Engineer: What surface of the target does this nanobody cover?

Analyst: A helical patch on a RidA family protein from Alphaproteobacteria, with adjoining loops and the C-terminal tail. Structures and binding changes here all come from computation, not lab measurement.

Engineer: The target sequence is MHRKIRPAELRTNPNYSHGIEVAPGNRFLAVAGQTGQRPDGSVPDGIAAQADLAWANVLTVLRETGMGPEHIVHYTSYIVSGVDTGPYDEARLRHLGAARPASTKIIVAGLARPELLCEVQAFAAAPVGTEEPVV

The starting nanobody, numbered sequentially rather than by an antibody scheme, is EVQLVESGGGLVQAGGSLRLFCAASGFPLDFYDVAWLRQAPGKRREWVALISTGGSTQYADSVKDRFTISRDNAKNTVSLQMNSLKPEDTAIYFCARASKFRANLWGQGTQVTVSS

Predicted structure:
């Protein structure tokens, strides 16, 4: 696992680490911003459904490379101004499980499409050579 | 912490049944393929079954029609129902989190012993 950095000099927050240190010998994955879009481009109503789908899309990209939420180093949350952040926070914690990466949360005026309420971008890393064939 | 834990192993007579469970903690299991593998003493580890994120299932020929893999997303578990057990099914059974037939997280295993 990557080293979690939580200096005693900084305010403790149980929802994230102040840093995540990645050692040499890791492969890196940049996860493009994921929104609450389905594969056909449709967008569900409301922040709860959109946040659930945005985080599911992040996990889908991780899964493609044999990674899980424990491999996330840093993610940035973009939430449209005026949106209730509570359901977003619930979806995030559910998908992260026990993972506590470094985190940035930003309130924005809008996203690329007016119906989008949130977006998540992430960076992940995993040790090379740790996957094994099952067949 | 992120882990898989197998349970449900034990001693059973040939022709009997067992149900194995794979419980995930620290991550949502329904976002991953899950495989069962087994390793008999002195043998290489062999694939047994896989269930995809979409629910499709695949089985090794040696267990087809006798074993059924299923998931319970509400409990964050996958199970393996093993019917018509044979002495050749004796092994340590492992579950694994996988993607594209490659495992990236393993449980510690549960022993299944089938007596004749």
């Amino acid at each position: 696992m990557h080293r979690k950095i939580r200096p005693a000099e900084l305010r403790t927050n149980p929802n994230y680490s102040h840093g995540i240190e990645v050692a040499p010998g890791n492969r890196f994955l940049a996860v493009a911003g994921q929104t609450g879009q389905r594969p056909d481009g449709s967008v569900p109503d409301g922040i709860a459904a959109q946040a659930d789908l945005a985080w599911a899309n992040v996990l889908t990209v991780l899964r493609e490379t044999g990674m899980g939420p424990e491999h996330i180093v840093h993610y940035t949350s973009y939430i449209v101004s005026g949106v209730d952040t509570g359901p977003y926070d619930e979806a995030r914690l559910r998908h992260l499980g026990a993972a506590r990466p470094a985190s940035t949360k930003i309130i924005v005026a809008g996203l690329a499409r007016p119906e989008l309420l949130c977006e998540v971008q992430a960076f992940a890393a995993a040790p090379v050579g740790t996957e094994e064939p099952v067949v | 912490e992120v882990q898989l834990v197998e349970s449900g192993g034990g001693l059973v007579q040939a022709g009997g049944s067992l149900r194995l469970f794979c419980a995930a903690s620290g991550f949502p299991l329904d976002f991953y393929d899950v495989a069962w593998l087994r390793q008999a003493p002195g043998k290489r580890r062999e694939w047994v079954a896989l269930i995809s994120t979409g629910g499709s299932t695949q089985y090794a020929d040696s267990v087809k029609d006798r074993f059924t893999i299923s998931r319970d997303n509400a409990k964050n578990t996958v199970s393996l129902q093993m019917n018509s057990l044979k002495p050749e099914d004796t092994a340590i059974y492992f579950c694994a989190r996988a993607s594209k037939f490659r495992a990236n997280l393993w449980g510690q295993g549960t022993q299944v012993t089938v007596s004749s």

Would p.Tyr32Phe, in the binder's CDR1, be expected to raise or lower binding?

Analyst: Raise it greatly, most likely. Tyr32 rests against the target's Arg63 and Gly68; phenylalanine keeps both and adds Pro69. Dropping the hydroxyl may let the ring settle better on this loop, despite a few contacts lost elsewhere. This becomes the incumbent.

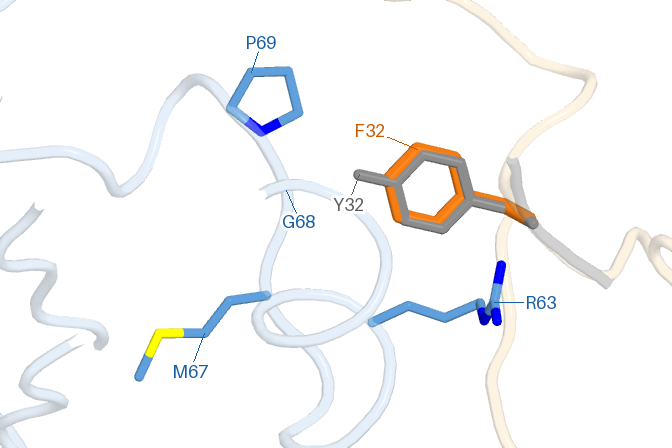
Binder edit p.Tyr32Phe by target Arg63, Gly68 and Pro69, with the old side chain gray, the new one orange and target residues blue. Throughout, dashed lines are the polar contacts of just the one model drawn; a bond that most other predictions lack is treated as absent in the text.

Engineer: Does p.Pro28Val, also in CDR1, improve, impair or maintain binding?

Analyst: It likely impairs it severely. Pro28 lies against the target's His95, whereas valine only grazes Arg94. Binder Phe27 and Phe31 also lose target Pro69 and Ala56 respectively, suggesting a disturbed loop.

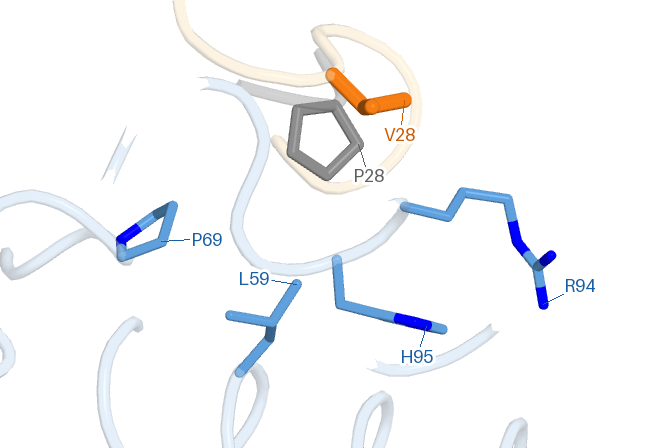
Edit p.Pro28Val near target Arg94 and His95.

Engineer: With p.Phe32Leu, would the binder hold on more firmly?

Analyst: No, far less firmly, the prediction says. The ring covers target Arg63, Gly68 and Pro69, but leucine yields no reliable pose. A branched chain may be a poor substitute for a flat face.

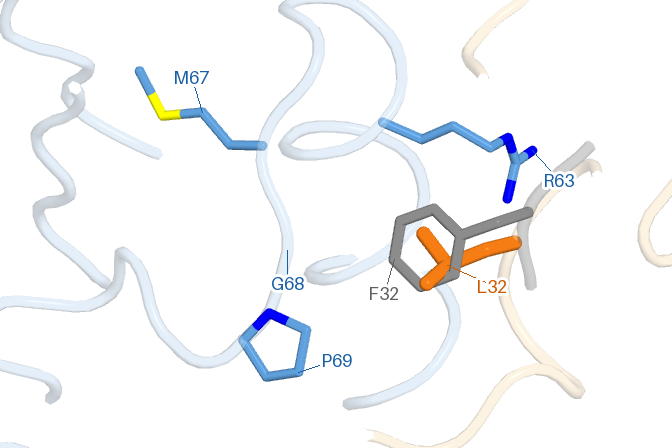
Edit p.Phe32Leu near target Arg63, Gly68 and Pro69.

Engineer: Does p.Gly26Ser/p.Phe27Leu, in CDR1, tighten or loosen the modelled complex?

Analyst: It loosens it greatly, leaving the placement uncertain. In the incumbent, Gly26 makes a backbone hydrogen bond with target Ala98, and Phe27 meets target Pro69. Either glycine's conformational freedom or the ring could matter.

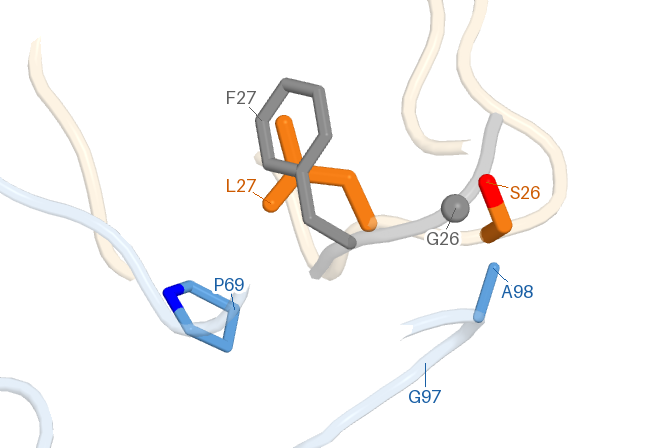
Edits p.Gly26Ser/p.Phe27Leu near target Pro69 and Ala98.

Engineer: Should p.Ser99Tyr, in CDR3, raise or lower binding?

Analyst: Raise it, most likely. Serine touches target Arg63 and hydrogen-bonds to its backbone. Tyrosine gives up that bond but lies across both Arg63 and Glu64, plausibly covering their carbon stems. Binder Arg102 also regains a salt bridge to target Glu131. The edit joins the incumbent.

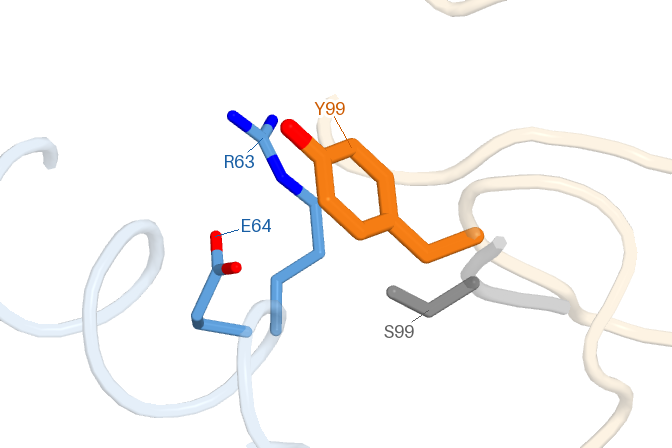
Edit p.Ser99Tyr near target Arg63 and Glu64.

Engineer: What is the estimate for p.Phe32Arg/p.Arg97Gly, in CDR1 and CDR3?

Analyst: It likely impairs binding severely, with no dependable pose. The pair removes the ring on target Arg63 and Gly68, and Arg97's salt bridge to target Glu70. It could also put a positive charge beside Arg63. These effects cannot be separated.

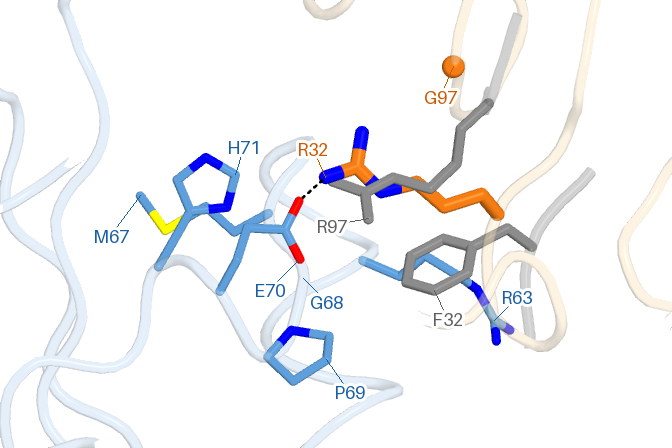
Edits p.Phe32Arg/p.Arg97Gly near target Arg63, Gly68 and Glu70.

Engineer: Would p.Asp30Gly/p.Phe101Trp, in CDR1 and CDR3, give a firmer hold?

Analyst: Yes, a firmer one is predicted. Neither residue at binder position 30 steadily touches the target. Tryptophan keeps phenylalanine's packing on target Val134 and Val135 and its backbone bond to Val134, while binder Ala35 regains Val134. A larger ring may cover the valines better, but neither edit can be credited alone. Both carry forward.

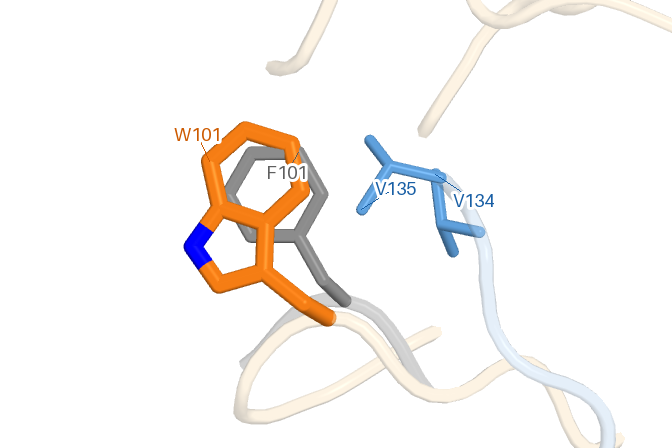
Edit p.Phe101Trp near target Val134 and Val135.

Engineer: In the model, does p.Phe31Gln, in CDR1, tighten or loosen the complex?

Analyst: It loosens it. Phe31 sits against target Ala56, Leu59 and His95, with a backbone hydrogen bond to Arg63. Glutamine keeps all but Ala56, so it probably fills this largely nonpolar site less completely.

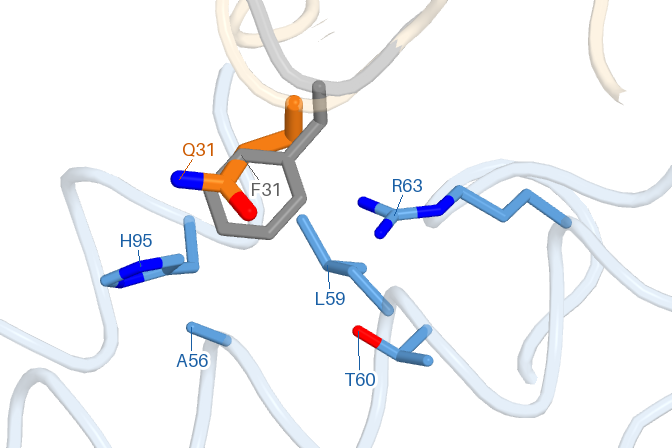
Edit p.Phe31Gln near target Ala56, Leu59 and His95.

Engineer: Which way would p.Tyr99Arg be expected to move binding?

Analyst: Down, most likely. Arginine still touches target Arg63 and Glu64 and adds a hydrogen bond to Glu64's backbone. But binder Ala35 and Trp47 lose target Val134, and a positive charge beside Arg63 may suit less well than a ring.

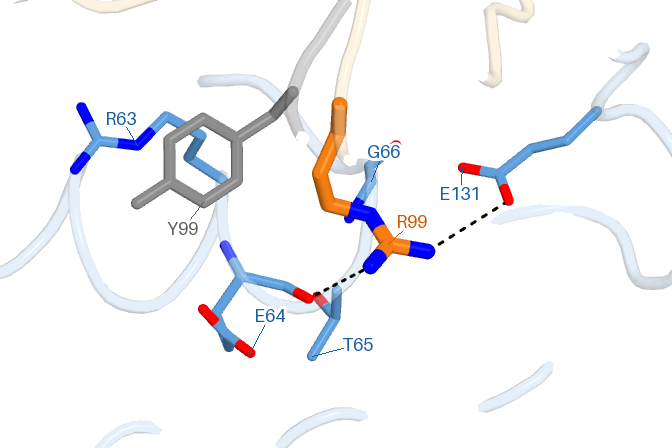
Edit p.Tyr99Arg near target Arg63 and Glu64.

Engineer: Does p.Phe31Leu improve, impair or maintain binding?

Analyst: It likely impairs it severely. Leucine keeps target Leu59 and the backbone bond to Arg63, but loses Ala56 and His95. Since it fares worse than glutamine, reach and shape seem to matter beyond hydrophobicity.

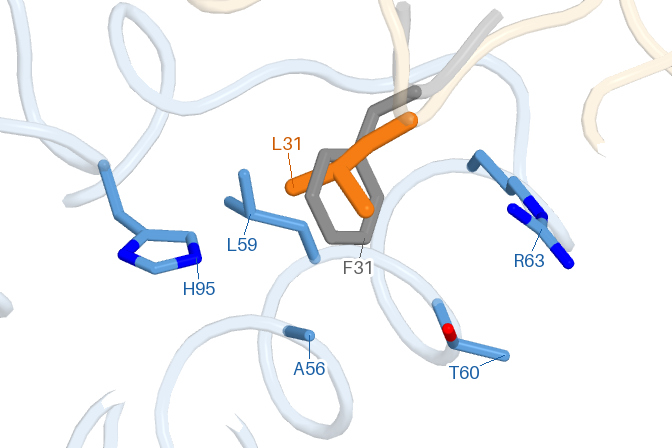
Edit p.Phe31Leu near target Ala56, Leu59 and His95.

Engineer: Would the hold be firmer with p.Phe31Leu/p.Asn104Asp, which also involves CDR3?

Analyst: No, it is predicted to be much weaker. Leu31 reaches target His95 here but still misses Ala56. Asp104 touches target Gly66 as asparagine does, while bringing a negative charge near Glu70. Repulsion is plausible, but the leucine alone already causes a large drop.

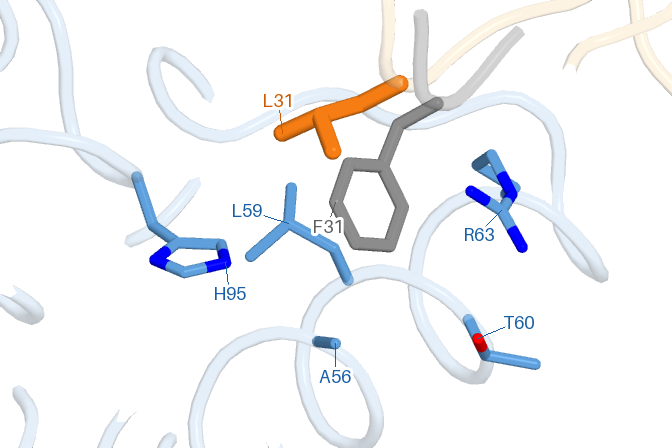
Edit p.Phe31Leu near target Leu59, Arg63 and His95.

Engineer: Does p.Ala35Asp, at the end of CDR1, tighten or loosen the modelled complex?

Analyst: It loosens it greatly, and no trustworthy pose emerges. Ala35 nestles against target Val134, as do the binder's framework residues Leu37 and Trp47. Burying a carboxylate in that oily cluster would probably be costly.

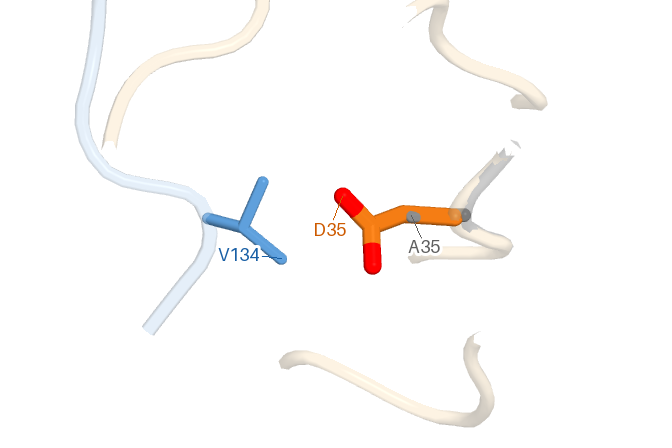
Edit p.Ala35Asp, laid onto the earlier design's pose, near target Val134.

Engineer: Would p.Phe32Ile/p.Tyr99His be expected to raise or lower binding?

Analyst: Lower it sharply, most likely. Ile32 keeps target Arg63 but loses Gly68. His99 retains tyrosine's contacts with target Arg63 and Glu64 and adds a hydrogen bond to Glu64. The earlier leucine at 32 makes isoleucine a suspect, but this round cannot apportion the loss.

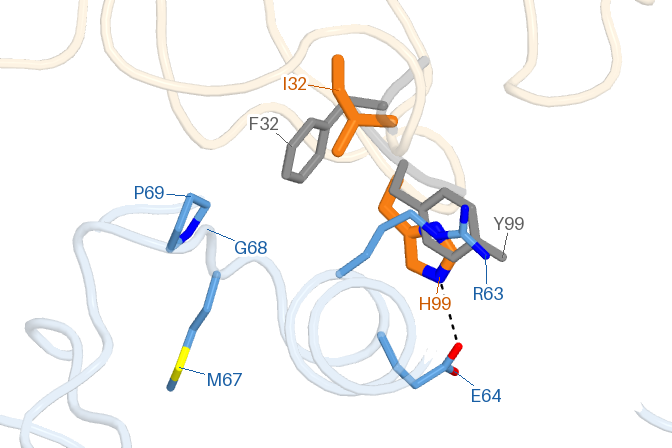
Edits p.Phe32Ile/p.Tyr99His near target Arg63, Glu64 and Gly68.

Engineer: What is the estimate for p.Phe32Tyr?

Analyst: It likely impairs binding. Tyrosine stays on target Arg63 and hydrogen-bonds to the backbone of Met67, but leaves Gly68. The bond apparently does not repay the lost packing, and phenylalanine is again preferred.

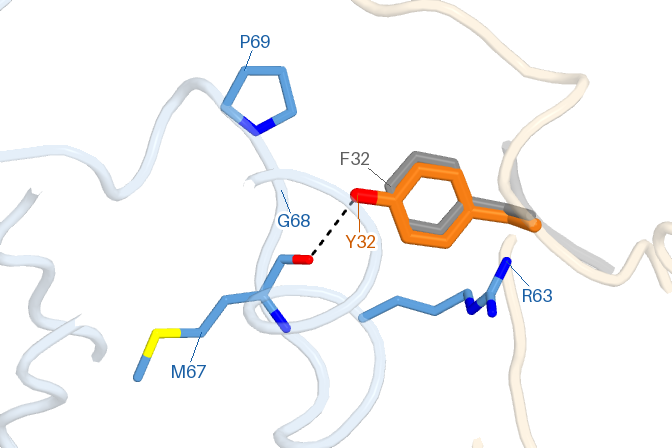
Edit p.Phe32Tyr near target Arg63, Met67 and Gly68.

Engineer: Would p.Ala98Ile, in the binder's CDR3, make the hold firmer?

Analyst: No, far less firm, by prediction. Alanine only brushes target Val134. Isoleucine presses against it, but binder Ala35 and Trp47 lose that same valine. The extra bulk seems to displace existing packing.

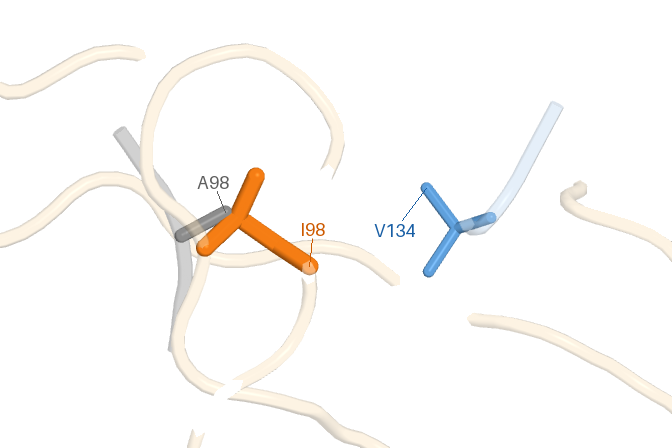
Binder edit p.Ala98Ile near target Val134.

Engineer: In the model, does p.Pro28Leu tighten or loosen the complex?

Analyst: Neither; it is about the same, so the incumbent stays. Leucine keeps proline's contact with target His95 and adds Arg94. Set beside the valine result, this suggests that reaching His95 matters more than proline's rigidity.

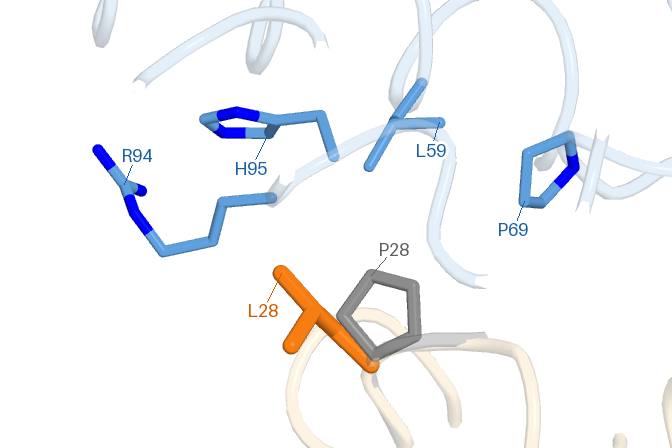
Edit p.Pro28Leu near target Arg94 and His95.

Engineer: Should p.Trp101Asp raise or lower binding?

Analyst: Lower it greatly, most likely. Aspartate keeps the backbone bond to target Val134 and touches Val135, but loses the packing on Val134, as does binder Ala35. A small charged group probably covers the valines poorly, and new hydrogen bonds elsewhere do not compensate.

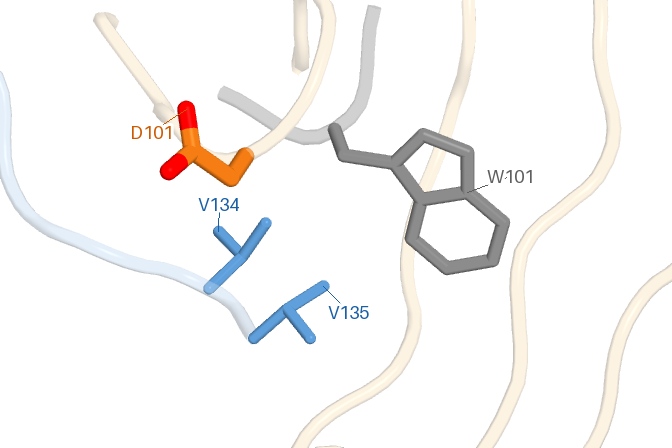
Edit p.Trp101Asp near target Val134 and Val135.

Engineer: Which design comes out best overall?

Analyst: The one carrying p.Asp30Gly/p.Tyr32Phe/p.Ser99Tyr/p.Phe101Trp. It has a confidently modelled interface and is predicted to bind far better than the start.

Its sequence is EVQLVESGGGLVQAGGSLRLFCAASGFPLGFFDVAWLRQAPGKRREWVALISTGGSTQYADSVKDRFTISRDNAKNTVSLQMNSLKPEDTAIYFCARAYKWRANLWGQGTQVTVSS

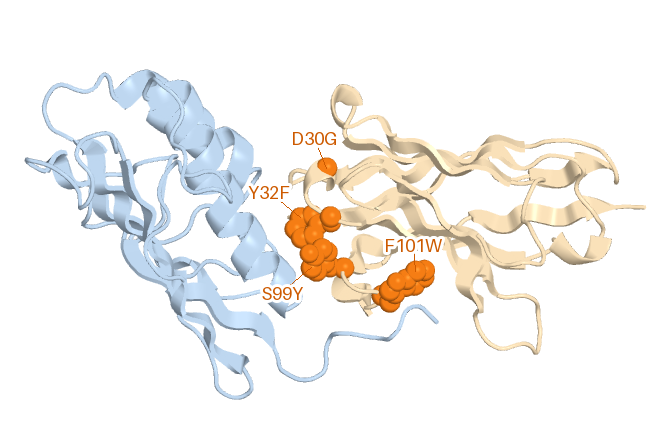
The final complex, with the target pale blue, the binder pale orange and side chains that differ from the start as orange spheres.

Engineer: So what does this target want from a binder?

Analyst: The predictions favor aromatic rings on the helical patch and its loop: binder Phe31 on target Ala56, Leu59 and His95, Phe32 on Arg63 and Gly68, and Tyr99 across Arg63 and Glu64. Binder position 28 does best reaching target His95, with proline or leucine, and Gly26 and Phe27 are safest kept.

At the target's tail, they favor a nonpolar cradle for Val134 and Val135: a large ring at binder position 101, with alanines at 35 and 98. The binder's Arg45, Arg97, Lys100 and Arg102 pair with target Glu132, Glu70, Glu64 and Glu131 respectively, though none is varied alone.

The predictions argue against aliphatic replacements for the rings at binder positions 31 and 32, acids beside the target's valines, extra bulk at binder position 98, and trading established packing for an added hydrogen bond.